# Editing a minibinder against ribosomal protein L7AE

The target was the large-subunit (LSU) ribosomal protein L7AE from Oenococcus.

Target sequence: MAKRAGFLVSGQTVVERAIRKQKISMVIIANDASENTKKDFEDLIRERITIVNQFSSTEISQAIGQTRKILGISDPGITKQIKELLKEVTL

Starting binder sequence: MSLMDRIVDIIIEEGNSPYGKEVRRLLEKVIKKYPDESRAIRAMILNIYNDDPEKAVEELKRLAQ

Folding the sequences together gives this model.
Amino acid sequence: MAKRAGFLVSGQTVVERAIRKQKISMVIIANDASENTKKDFEDLIRERITIVNQFSSTEISQAIGQTRKILGISDPGITKQIKELLKEVTL
Amino acid sequence: MSLMDRIVDIIIEEGNSPYGKEVRRLLEKVIKKYPDESRAIRAMILNIYNDDPEKAVEELKRLAQ
Repeated sequence: MAKRAGFLVSGQTVVERAIRKQKISMVIIANDASENTKKDFEDLIRERITIVNQFSSTEISQAIGQTRKILGISDPGITKQIKELLKEVTL
Repeated sequence: MSLMDRIVDIIIEEGNSPYGKEVRRLLEKVIKKYPDESRAIRAMILNIYNDDPEKAVEELKRLAQ
């Protein structure tokens, strides 16, 4: 039985693994993540992956109901819609 | 409603599942019924939906009653 929508992954290790498998189109990194964490993702991410760094770990965690600093989005359509939203509000 | 909550709504609605629009519509109905719990309900449904979209629809229908 196919049970997974699978468009959201969370946690640094899981997201890093998904990036290496070329399954990620967007990474949301908490703005209060350590500089080492941010550098690890910058070194891992080359191109074709959008980085969003404007949310605190509290904002991320409250929205998804789990304590997390890193989210990965694996669907380009979802990524496009999020980018449009963020572009609209940051004008 | 926070910007992160709006992002969660996009994930739910635009997911590669035939249930995304139904889940989003039911979620709005349930949240109107229980406005003080909207963030908790949204987060719960996101987690169920990411694993089992049909179960998310079933849970929302129960809550909407």

All structures and outcomes described here came from computed predictions, not from measurements.

## The first helix and the loop beyond it

Trial 1 made the edit N16W in a binder loop, where Asn16 rested against target Phe7. The edit was predicted to be harmless but no improvement, so the starting design remained the template, the best design so far and the basis for the next trial. Trp16 found no lasting partner, and small contact gains elsewhere came with the loss of one between binder Leu46 and target Leu8. The loop's contact with Phe7 appeared dispensable.

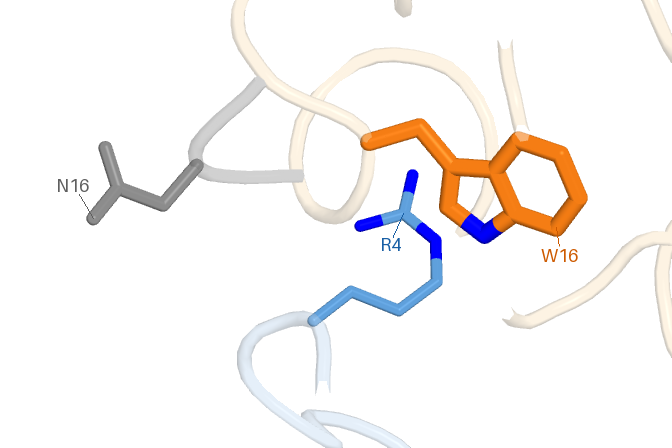
N16W is shown near target Arg4, with the old binder laid onto the new pose, the old side chain gray, the new one orange and the target residue blue. These views use one predicted model apiece and draw its polar contacts as dashes; the text counts only contacts that most of the models share.

Trial 2 combined I7N and N16D. Binder Ile7, in helix 1, lay against target Phe55 and Ile82, while Asn16 touched target Phe7. This variant was predicted to bind far more weakly and was dropped. It could not be placed reliably on the target, so its contacts were unknown. Burying a polar amide among hydrophobic side chains was a plausible cause, although the new charge in the loop could also have contributed.

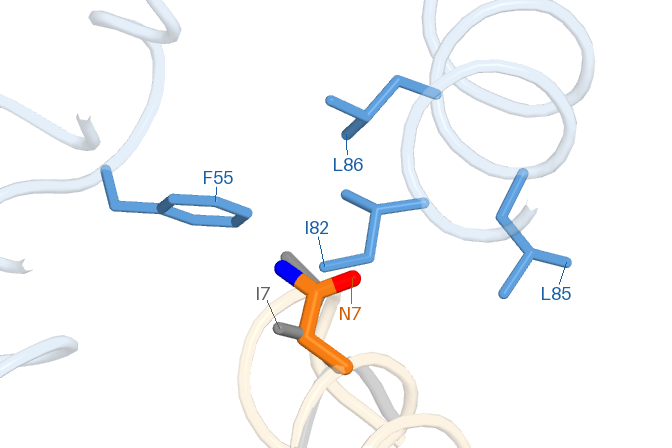
I7N is shown with target Phe55, Ile82, Leu85 and Leu86.

In trial 3, M4Y replaced a helix 1 methionine that fitted against target Phe55, Glu59, Ile60 and Ala63. The edit was expected to hurt, and Met4 stayed. No dependable binding arrangement emerged for the variant. Methionine can bend to follow an uneven surface, and the rigid ring of tyrosine may have suited this site less well.

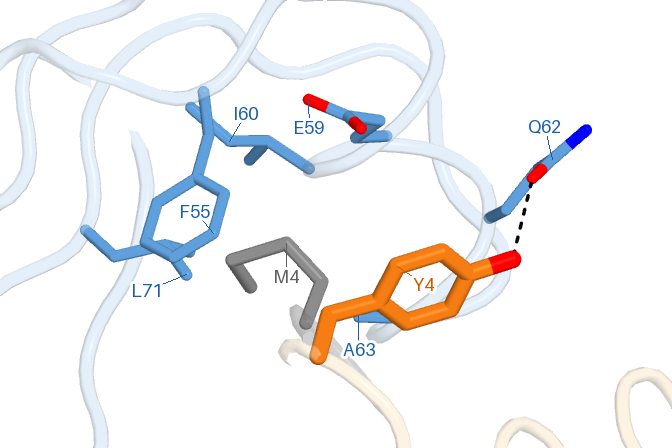
M4Y is shown among target Phe55, Glu59, Ile60, Gln62, Ala63 and Leu71.

Trial 4 introduced R6Q, also in helix 1, where Arg6 leaned on target Leu85. Predicted binding was essentially unchanged, and the template kept its arginine. Gln6 reached the same leucine. The contact probably depended on the methylene groups common to both side chains, with little need for a positive charge.

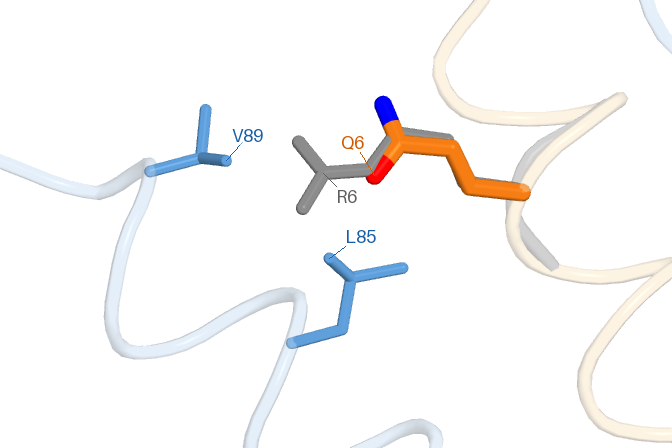
R6Q is shown beside target Leu85 and Val89.

Trial 5 applied I7F to the binder isoleucine that met target Phe55 and Ile82. The variant was predicted to bind about as tightly as the template and was not adopted. The new ring kept both partners and also reached target Ile28, Leu85 and Leu86. However, binder Leu3 lost target Leu86, and binder Ile11 lost target Ile73. The site seemed to accept a larger hydrophobic group, but at a cost to the neighbours that may have cancelled the gain.

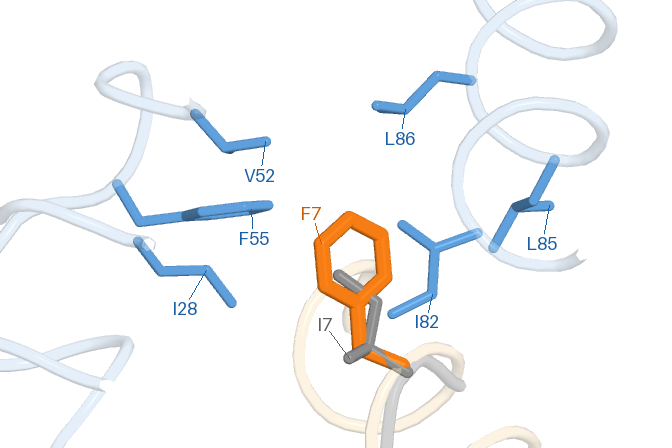
I7F is shown with target Ile28, Val52, Phe55, Ile82, Leu85 and Leu86.

## Around target Gln62 to Gln66

Trial 6 made the edit A43S in binder helix 3, where Ala43 only grazed target Gln62, Ala63, Ile64 and Gly65. It was expected neither to help nor to hurt, and was left out. Ser43 settled against target Ile64 without forming a hydrogen bond to the target. There was apparently room for a hydroxyl but little reward for it.

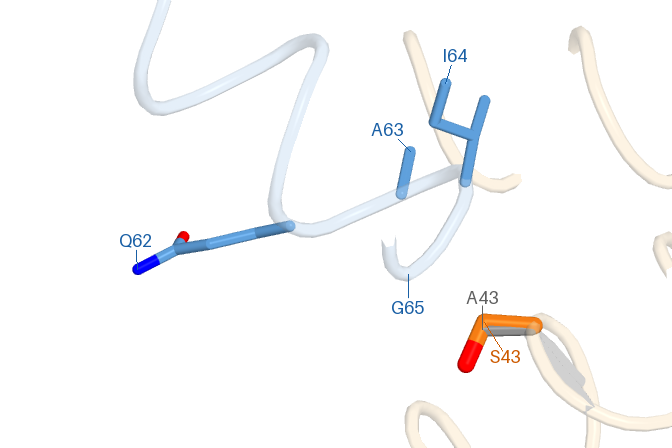
A43S is shown facing target Gln62, Ala63, Ile64 and Gly65.

In trial 7, D5W replaced a helix 1 aspartate that had only marginal contact with target Ala63. The edit was predicted to be harmless, and the template stood. Trp5 lay across target Gln62 and Ala63, while binder Arg39 lost both its hydrogen bond and its packing with Gln62. One way of engaging that glutamine seemed to have been traded for another.

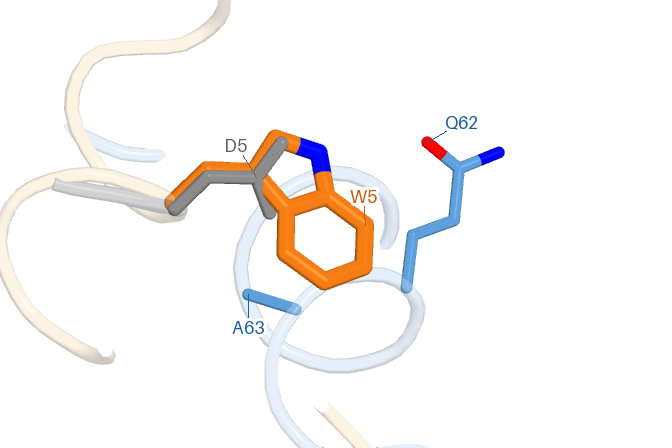
D5W is shown next to target Gln62 and Ala63.

Trial 8 tested N47V in helix 3. Binder Asn47 formed hydrogen bonds with target Gln66 and the backbone of target Ile64. Modelled binding stayed about level, and Asn47 was retained. Valine, whose side chain cannot form such bonds, merely brushed the two residues. The bonds may have been worth little overall, as often happens when polar groups can bond to water equally well.

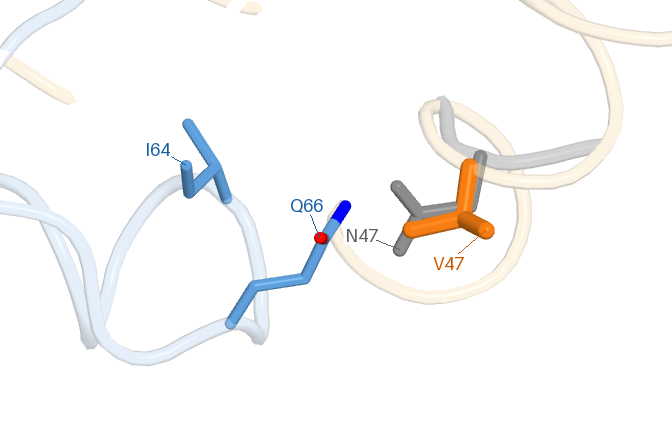
N47V is shown with target Ile64 and Gln66.

## Along the target helix from Gly77

Trial 9 brought I10Q to helix 1, where Ile10 contacted target Gln81, Ile82 and Leu85. The variant was predicted to bind neither more tightly nor more weakly, leaving the template as it was. Gln10 made only glancing contact with those residues. Because that packing could be lost so cheaply, position 10 probably lay at the rim of the hydrophobic interface.

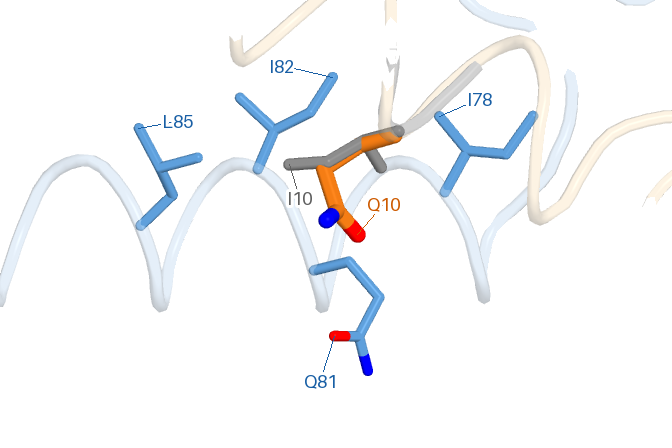
I10Q is shown alongside target Ile78, Gln81, Ile82 and Leu85.

Trial 10 paired I7P with E14R, both in helix 1. Ile7 had target Phe55 and Ile82 as partners, and Glu14 rested on target Gln81. Together the edits were predicted to be harmful, and neither was kept. The variant's position on the target was too uncertain to yield contacts. Proline lacks the backbone hydrogen that a helix needs and may have distorted this one, but its effect could not be separated from the charge reversal.

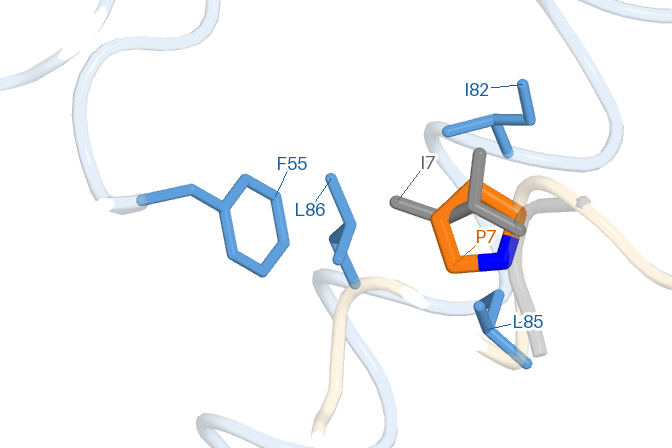
I7P is shown with target Phe55, Ile82, Leu85 and Leu86.

Trial 11 changed the same glutamate beside target Gln81, with the single edit E14T. The variant was predicted to bind more tightly and became the template. Thr14 sat against target Gly77 and Ile78. A short, uncharged side chain with a methyl group probably matched this nonpolar patch better than a carboxylate did.

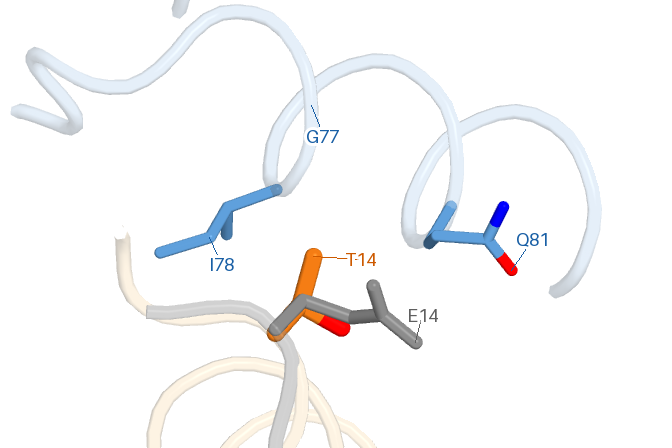
E14T is shown near target Gly77, Ile78 and Gln81.

## The third helix and its surroundings

Trial 12 made the edit R39N in helix 3 of the template, which now carried Thr14. Arg39 lay along target Gln62 and formed a hydrogen bond with it. The variant was predicted to bind more weakly and was set aside. Asn39 held no consistent contact with the target, and binder Pro53 lost touch with target Arg4. Asparagine was probably too short to reach Gln62. Trial 7 had lost the same arginine contacts without penalty, perhaps because Trp5 covered Gln62 instead.

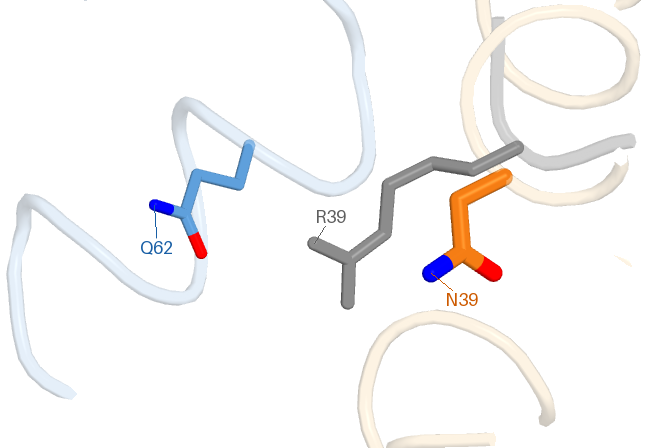
R39N is shown with target Gln62.

In trial 13, N50A shortened a helix 3 asparagine that touched target Gly6 and Leu8 and formed hydrogen bonds with the backbone of target Phe7 and Leu8. Though predicted to be harmless, the edit offered no gain and was not carried forward. Ala50 met target Ala5 instead. Elsewhere, binder Ile11, Thr14 and Ala43 lost target Ile78, Gly77 and Ile64, respectively. The contacts did not explain why these losses were tolerated.

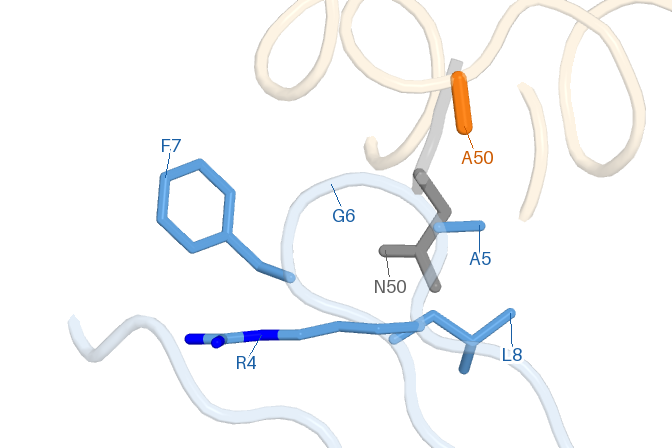
N50A is shown beside the target stretch from Arg4 to Leu8.

Trial 14 joined M4F in helix 1 with D51E in helix 3. Met4 occupied its site on target Phe55, Glu59, Ile60 and Ala63, whereas Asp51 only skimmed target Lys3 and Arg4. The pair was expected to hurt and was discarded. Phe4 gave up target Glu59, kept the other partners and added target Ile28 and Leu71. Glu51 stayed at the fringe, and binder Pro53 again lost target Arg4. Taken with M4Y, this suggested that rings fitted position 4 poorly despite their reach, although D51E could not be cleared of blame.

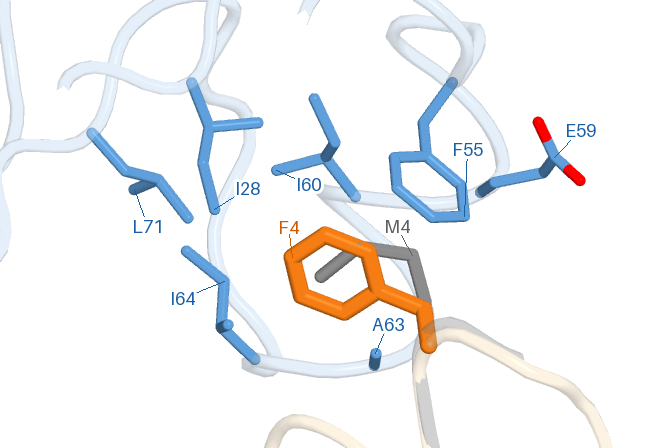
M4F is shown among target Ile28, Phe55, Glu59, Ile60, Ala63, Ile64 and Leu71.

## The loop and the edges of the interface

Trial 15 placed P18E in the loop after binder helix 1, where Pro18 had no persistent contact with the target. The edit was predicted to be helpful and joined E14T in the template. Glu18 had no persistent partner in this model either, and the only gain was packing between binder Asn50 and target Phe7. Direct contacts therefore did not account for the result. A more flexible loop, or attraction to the target's basic N-terminal segment, might have contributed.

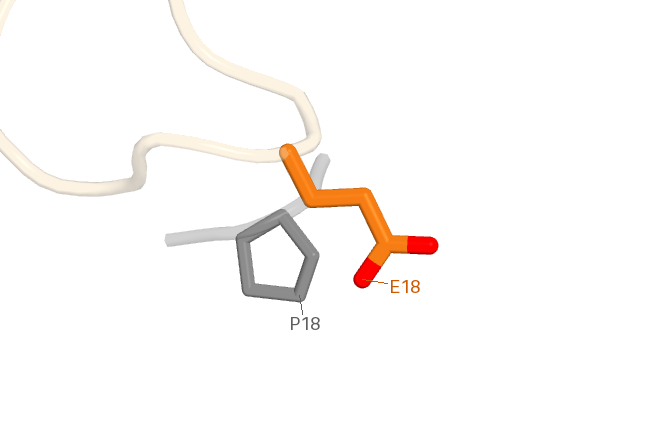
P18E is shown with no target residue close enough to be drawn.

Trial 16 combined I10T and N47H. Binder Ile10 touched target Gln81, Ile82 and Leu85, and binder Asn47 formed hydrogen bonds with target Gln66 and the Ile64 backbone. Predicted to bind more tightly, this variant became the template. Thr10 kept only Gln81, while His47 preserved the backbone bond and rested against Gln66. In addition, binder Ile11 gained target Ile82, and binder Thr14 gained target Gln81. The smaller threonine may have let helix 1 settle closer, or the histidine ring may have added useful surface. Neither edit was tried alone.

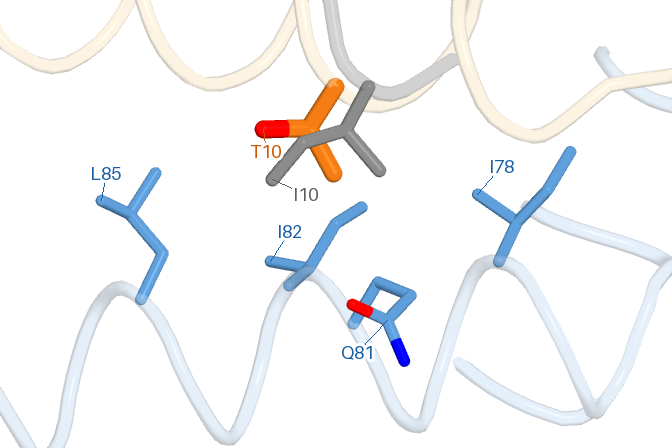
I10T is shown with target Ile78, Gln81, Ile82 and Leu85.

Trial 17 made the edits T14M and H47N. Binder Thr14 lay against target Ile78 and Gln81, and binder His47 engaged target Gln66 and the Ile64 backbone. Predicted binding hardly moved, so the template was retained. Met14 reached target Gly77 as well as Ile78 and Gln81, and Asn47 resumed its earlier hydrogen bonds. Meanwhile, binder Thr10 lost target Gln81, and binder Ile11 lost target Ile78 and Ile82. The longer methionine may have gained contact at its neighbours' expense, though opposing effects of the two edits were also possible.

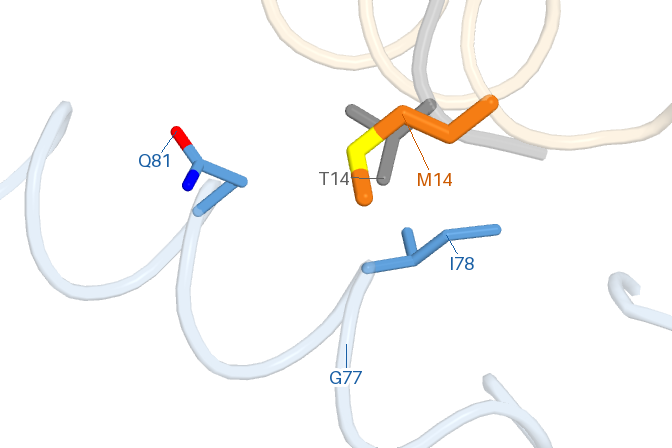
T14M is shown near target Gly77, Ile78 and Gln81.

## The interface as a whole

The best design was the one from trial 16, which carried I10T, E14T, P18E and N47H. It was predicted to bind far more tightly than the starting design, and its interface was modelled with confidence. In this complex, binder Glu18 formed a salt bridge with target Arg4, a contact not seen when the edit first entered.

Final binder sequence: MSLMDRIVDTIIETGNSEYGKEVRRLLEKVIKKYPDESRAIRAMILHIYNDDPEKAVEELKRLAQ

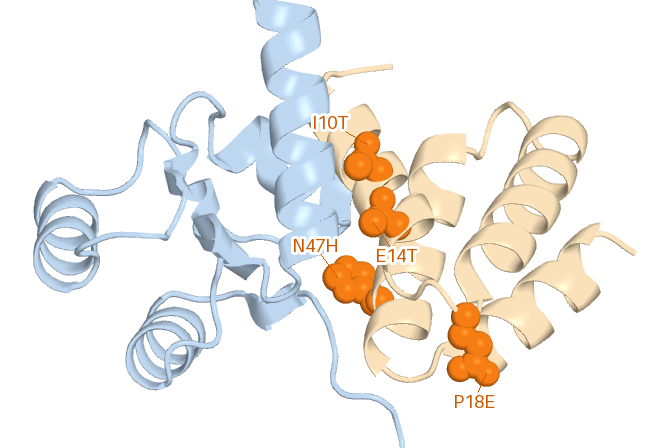
The whole final complex is shown with the target pale blue, the binder pale orange and the side chains that differ from the start as orange spheres.

The predictions favored a hydrophobic face on binder helix 1, with Leu3, Met4, Ile7, Val8 and Ile11 covering the target surface around Phe55, Ala63, Ile82 and Leu85. Of the side chains tried, flexible methionine did best at position 4, and position 7 accepted isoleucine or phenylalanine. Positions 3, 8 and 11 were never edited, so their importance was inferred from contacts alone. At position 14, near target Ile78, uncharged threonine was preferred to glutamate.

Around that face, the predictions favored a long arginine at binder position 39 to reach target Gln62, glutamate over proline at position 18, and Thr10 together with His47. Binder positions 5, 6, 16, 43 and 50 each tolerated a substitution without benefit. The edits to avoid were tyrosine at position 4 and asparagine at position 39, and, on the less certain evidence of paired edits, phenylalanine at position 4 and asparagine or proline at position 7. Larger side chains brought no predicted advantage when their new contacts came at the cost of existing ones.